Engineer: The target is a DUF7344 domain-containing protein from Natrialbaceae.

Target sequence: MSSDAHLGDTSERDPLYDVPPEQYEACSHPRRVYLLEILTSDTDGERGDDRHSLFDLTTELIEREEPDVPNGQARHEVRLSLLHNHLPRLADCGVIEWDAETGVELVAEPQLCPAALASLLEETPDDETDTPADDELLQRVVDPSRLRVARLVHESDGSLSLDRLATALAARDSLAPAETETAKIELHHAHLPALDAVGVLEYDPDAGLVDATPMTDAVSFIP

Starting minibinder: GLEELLRAFDRVNAEYRRLLAEGGMTPAARAAKARMMRLDERIMPLMARRMAELYRRGLWRPR

Co-folded model of the target and the binder:
Amino acid sequence: MSSDAHLGDTSERDPLYDVPPEQYEACSHPRRVYLLEILTSDTDGERGDDRHSLFDLTTELIEREEPDVPNGQARHEVRLSLLHNHLPRLADCGVIEWDAETGVELVAEPQLCPAALASLLEETPDDETDTPADDELLQRVVDPSRLRVARLVHESDGSLSLDRLATALAARDSLAPAETETAKIELHHAHLPALDAVGVLEYDPDAGLVDATPMTDAVSFIP
Amino acid sequence: GLEELLRAFDRVNAEYRRLLAEGGMTPAARAAKARMMRLDERIMPLMARRMAELYRRGLWRPR
């Protein structure tokens, strides 16, 4: 086993290889994406204070989410979700520390880019009436396999066949040939249809061909 | 009541956003923010009761 000749091959590994599941969970809700985007912004430290009050976070979230309910109702709903759901989850993932009275502080850089995720949520396709709900979009996109698929499709020049995509995924993970066939089946039945349904790519299952969309580019920058 | 407090909050919020856009976190902007925070303290318990009632009636679910 002369693997020393390929020690440099670790640079070819998917940047998502060692991203723990907590990081994907942290980014699987639009409110948490916006929270992380707010917390990672350079401008939030203008006073030399990196903590954000829950009041300020609620204000910033409402601006991003643009809820169609009265502001007082929106603020109450957001504050409850922060206290009982989103802040505890982000703390469990090791990205923040928080206290209801003193606010929220980022303590580690998220491993999925919040700015890219927020931009994805804010971009409007040309056919806005068919735009998926933000939570559906994140549910289908924030997945290690699907982010790798989007990157590979983004890197290709033109249509990419299902067989070549499966082979590329298998090669990065050092899969045996039988596992490559399993990857192809999962791509065909799960990953490609899910990404096609939200417009991240176009999949023609009869031809076995995958094409990029403008959203493929946006998704490729999340890792 | 709650509706009057919500209208007052929305008015001060609009003033706060305008002040931020014109000059950032000036003393006037900080004063507007403080007024919003005081209104929010009065609004939150009333809103919590309303949302609990709507939830019991199946007319609202948290997101």

Analyst: All structures and binding effects here are computed, not measured.

Engineer: Binder M51, in helix 2, rests against target Q73, H76 and E77. What's the predicted effect of M51→L on binding?

Analyst: Neutral. Leucine only grazes target E77, so methionine's wider reach seems dispensable here. The starting design remains the current lead.

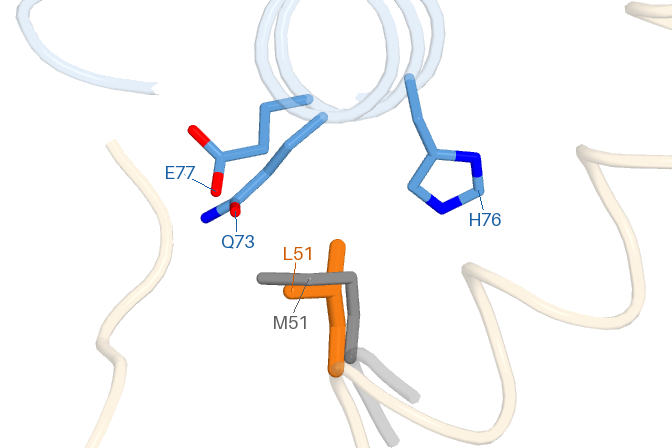
M51→L beside target Q73, H76 and E77, with the old side chain gray, the new one orange and target residues blue. Throughout, dashed lines are the polar contacts of just the one model drawn; only those that persist from model to model count as bonds in the text.

Engineer: Binder D40, in helix 2, forms a salt bridge with target R79. Is D40→Y an upgrade?

Analyst: No, more of a predicted sidegrade, so D40 stays. Tyrosine lies against target R75, and binder D10 gains a hydrogen bond to the backbone of target N71. These may offset the lost bridge.

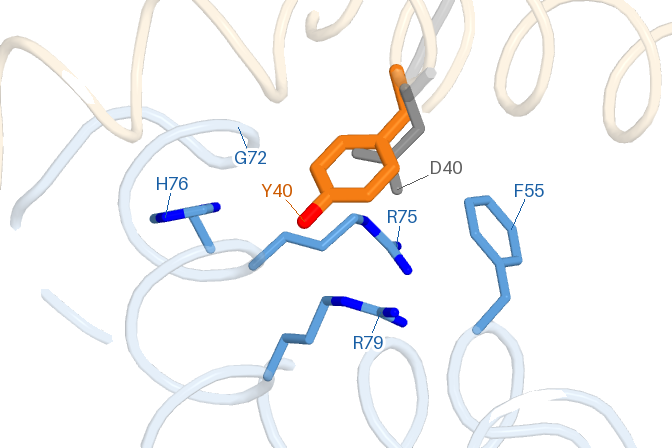
D40→Y among target F55, R75, H76 and R79.

Engineer: Binder D10, in helix 1, brushes target N71. For binding, is the D10→L variant an upgrade or a downgrade?

Analyst: A predicted downgrade. The variant has no reliable bound arrangement. Leucine's side chain cannot form hydrogen bonds, which may matter beside this polar patch.

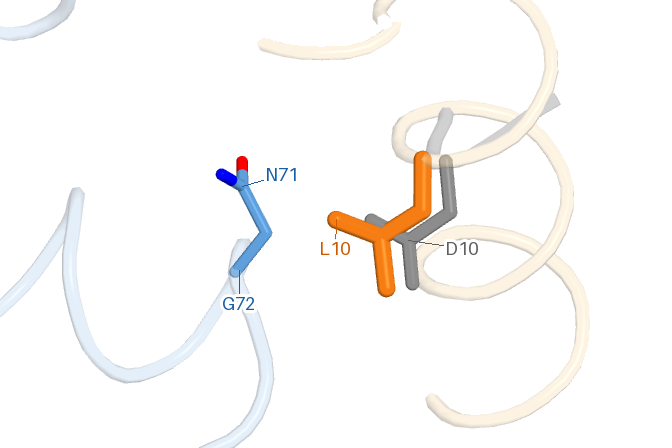
D10→L laid onto the earlier design's pose, near target N71 and G72.

Engineer: Back to binder D40 and its bridge to target R79. What's the expected effect of D40→V?

Analyst: Negative, and the binder's placement becomes uncertain. Since tyrosine is tolerated, losing the charge is probably not the whole cause. Valine branches next to the backbone, which tends to suit helices poorly.

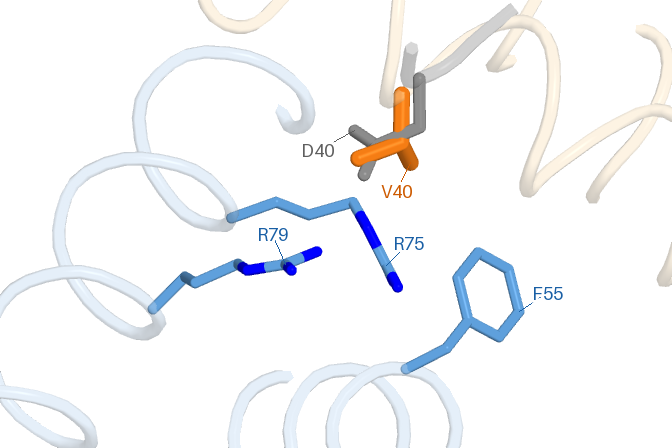
D40→V laid onto the earlier design's pose, near target F55, R75 and R79.

Engineer: Binder M37, in helix 2, leans on target F55. Is M37→E an upgrade?

Analyst: Yes, a predicted upgrade, and it becomes the current lead. Glutamate still meets F55, and binder L6 gains contact with target Q73. Its carbon stem may cover the ring while its charged tip faces water.

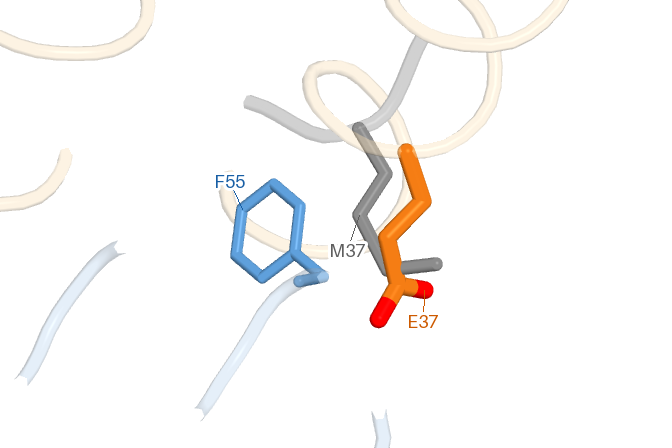
M37→E beside target F55.

Engineer: Binder R50, in helix 2, just reaches target Q73. Is the R50→N variant an upgrade or a downgrade?

Analyst: A downgrade, as modelled. Asparagine makes no lasting target contact, and the binder shifts. Its M51 gains target Q73 and H76, but its L6, F9 and D10 lose contacts with target Q73, H76 and G72 respectively. Binder E37 also nears the like-charged target D56. The loosening of helix 1 may be the cost.

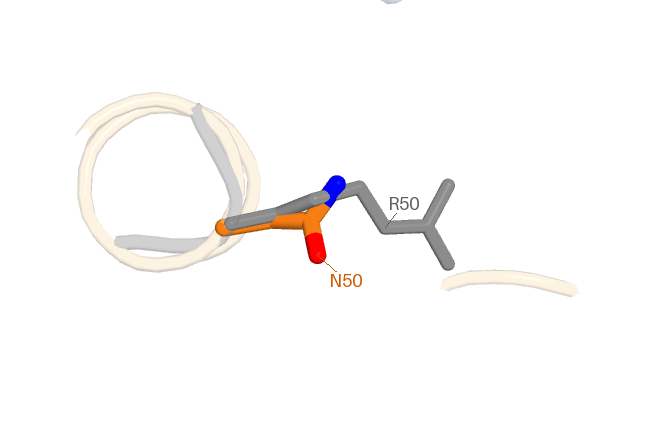
R50→N with the old binder laid onto the new pose and no target residue close enough to draw.

Engineer: Binder N13, in helix 1, skims target P70. What does N13→F do to predicted binding?

Analyst: The effect is negative. Phenylalanine settles against target N71, but binder L6 loses target Q73 and binder M51 loses target L80. Accommodating the ring may disturb the fit elsewhere.

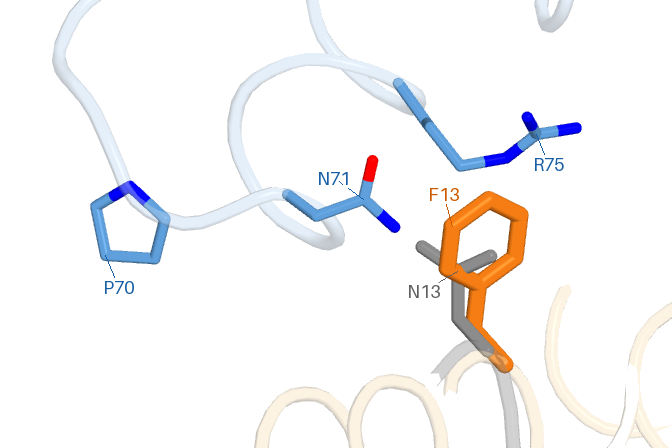
N13→F near target P70, N71 and R75.

Engineer: Binder M47, in helix 2, nestles among target Q73, H76 and L80. Is M47→H an upgrade?

Analyst: No, a computed downgrade, with no dependable docking position. A rigid, polar ring probably cannot follow this surface as flexible, hydrophobic methionine does.

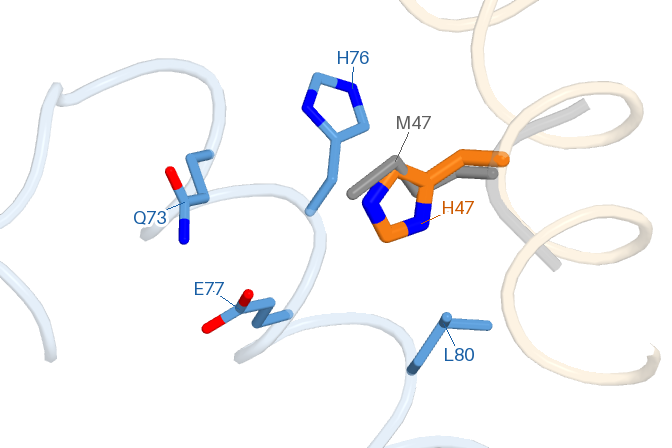
M47→H among target Q73, H76, E77 and L80.

Engineer: Binder A48, in helix 2, lightly touches target L80. Is the A48→V variant an upgrade or a downgrade?

Analyst: A predicted downgrade. Valine touches L80 just as lightly, so the contacts don't explain it. Its weaker preference for helices might.

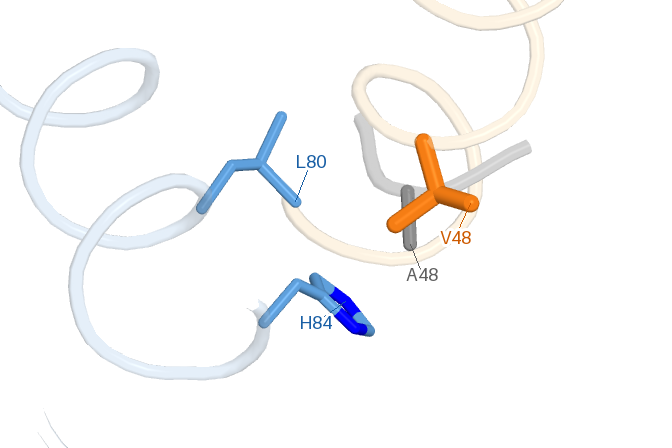
A48→V near target L80 and H84.

Engineer: Binder R17, in helix 1, has glancing contact with target E63 and P70 in the current lead. What's the modelled effect of R17→Y?

Analyst: Negative. No trustworthy bound structure emerges. Arginine forms a salt bridge with E63 in the starting design, so removing its positive charge may remove a useful attraction.

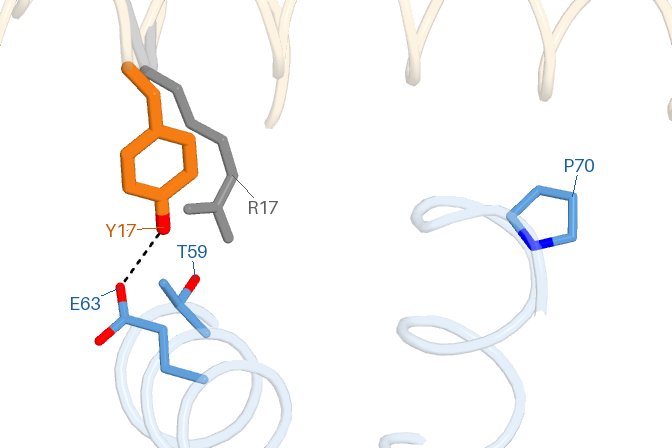
R17→Y near target T59, E63 and P70.

Engineer: Binder M36, in helix 2, sits against target F55. Is M36→V an upgrade?

Analyst: No, a predicted downgrade, so the current lead still carries only M37→E. Valine also meets F55, leaving no obvious explanation in the contacts. Its branched shape may sit badly in the helix.

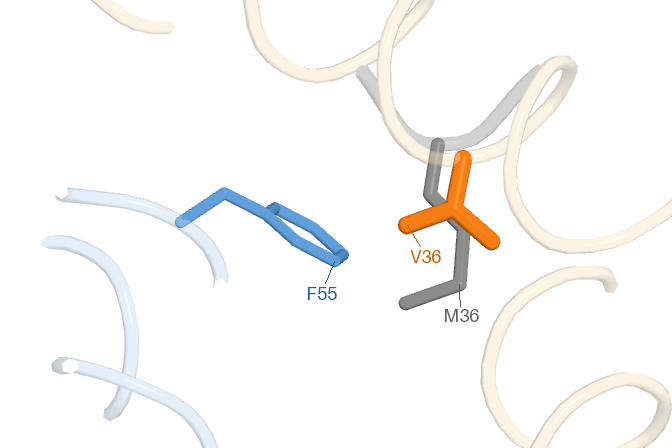
M36→V beside target F55.

Engineer: Binder L6, in helix 1, lies against target G72 and Q73. Is the L6→Q variant an upgrade or a downgrade?

Analyst: A large predicted upgrade, making it the current lead. Glutamine only brushes G72, and the binder shifts. Its R17 now rests on target E63 and its D40 bridges to target R75, though its E37 nears the like charge of target D56. Binder F9 and D40 lose contacts with target H76, and binder D10 loses its hydrogen bond to the target's G72 backbone. The benefit may come from the new seating more than from glutamine's own contact.

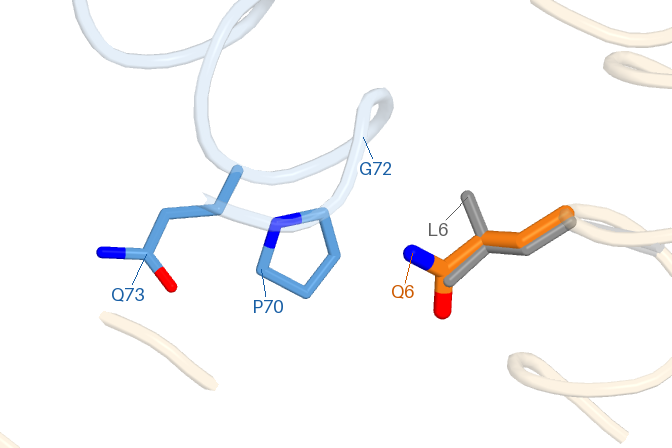
L6→Q near target P70, G72 and Q73, with the old binder laid onto the new pose.

Engineer: Binder K33, in helix 2, forms a salt bridge with target D56. What's the predicted effect of K33→R?

Analyst: Neutral, so lysine stays. Arginine keeps the bridge. Binder E37 is no longer close to D56, but binder D40 loses its bridge to target R79, and those changes may cancel.

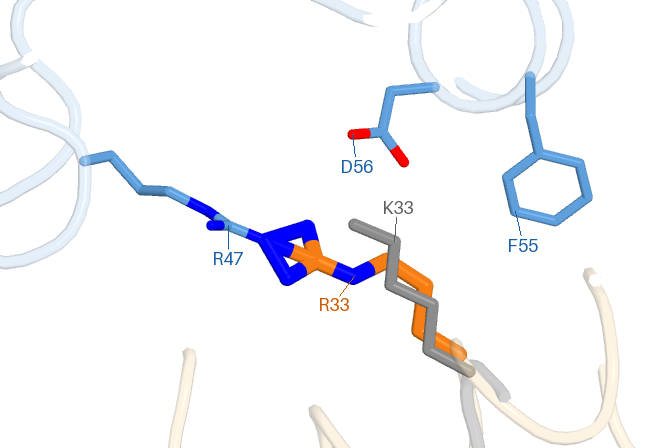
K33→R near target R47, F55 and D56.

Engineer: Back to binder M36, resting on target F55. Is M36→A an upgrade?

Analyst: Yes, a computed upgrade, and it becomes the current lead. Alanine still meets F55. Binder Q6 settles onto target G72, and binder D10 and N13 gain hydrogen bonds to target N71 and T59 respectively. Binder R17 loses its packing against target E63, while binder E37 is clear of target D56. Unlike valine, alanine is both very small and helix-friendly, which may let the binder sit closer.

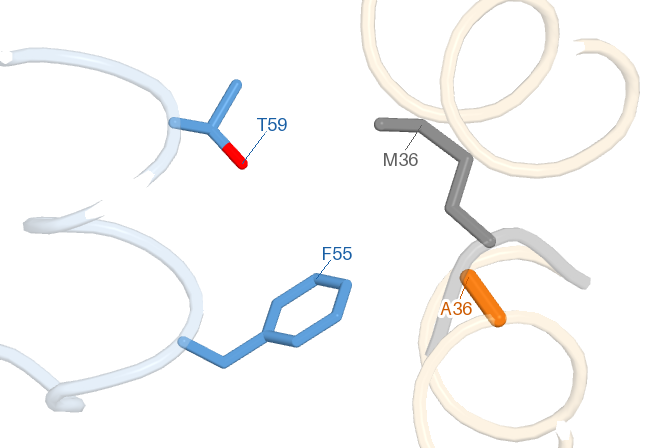
M36→A near target F55 and T59.

Engineer: Binder K33 now touches target F55 as well as bridging to target D56. In this setting, is the K33→R variant an upgrade or a downgrade?

Analyst: Neither; a predicted sideways move, and lysine stays. Arginine keeps those contacts and adds a hydrogen bond to target S53. The positive charge both residues share is probably what matters.

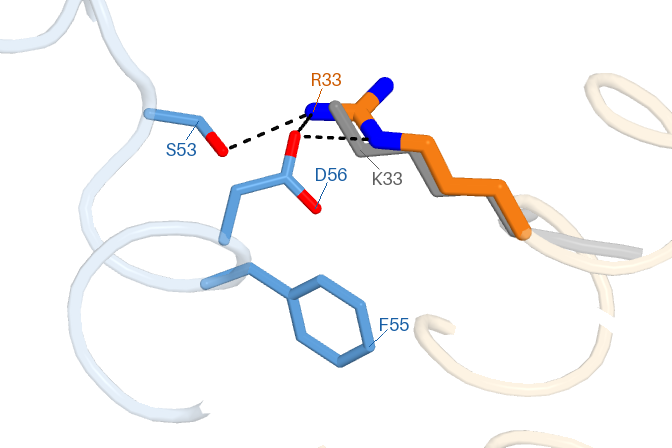
K33→R near target S53, F55 and D56.

Engineer: Which design comes out best overall?

Analyst: The one carrying M37→E, L6→Q and M36→A. It is predicted to bind far better than the start, with a confidently modelled interface.

Final sequence: GLEELQRAFDRVNAEYRRLLAEGGMTPAARAAKARAERLDERIMPLMARRMAELYRRGLWRPR

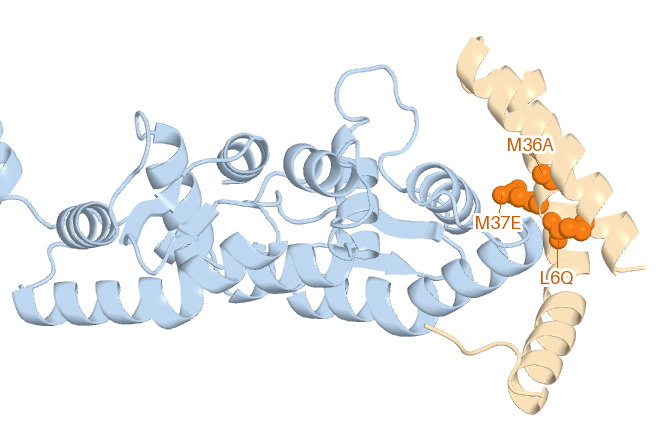
The final complex, with the target pale blue, the binder pale orange and the changed side chains Q6, A36 and E37 as orange spheres.

Engineer: What does this target want from a binder?

Analyst: The predictions favor surrounding target F55 with binder F9, N13, Y16, K33, A36, E37 and D40. Small alanine suits position 36, and glutamate suits 37.

Around that ring, they favor complementary charges: binder lysine or arginine at 33 for target D56, binder R17 for target E63, and binder D40 for target R75, although tyrosine is tolerated at 40. Helix 1 does best with polar side chains at 6, 10 and 13. Its Q6 rests on target G72, while its D10, N13 and Y16 form hydrogen bonds to target N71, T59 and D56 respectively.

Further along, binder M44, M47, M51 and W60 lay hydrophobic side chains over the target helix from G72 to R79. Methionine is preferred to histidine at 47, while 51 also accepts leucine.

The predictions disfavor valine at binder helix positions 36, 40 and 48, leucine at 10, phenylalanine at 13, tyrosine at 17 and asparagine at 50. Several of those swaps replace residues that hardly reach the target, so a light contact does not mean a position is free to change.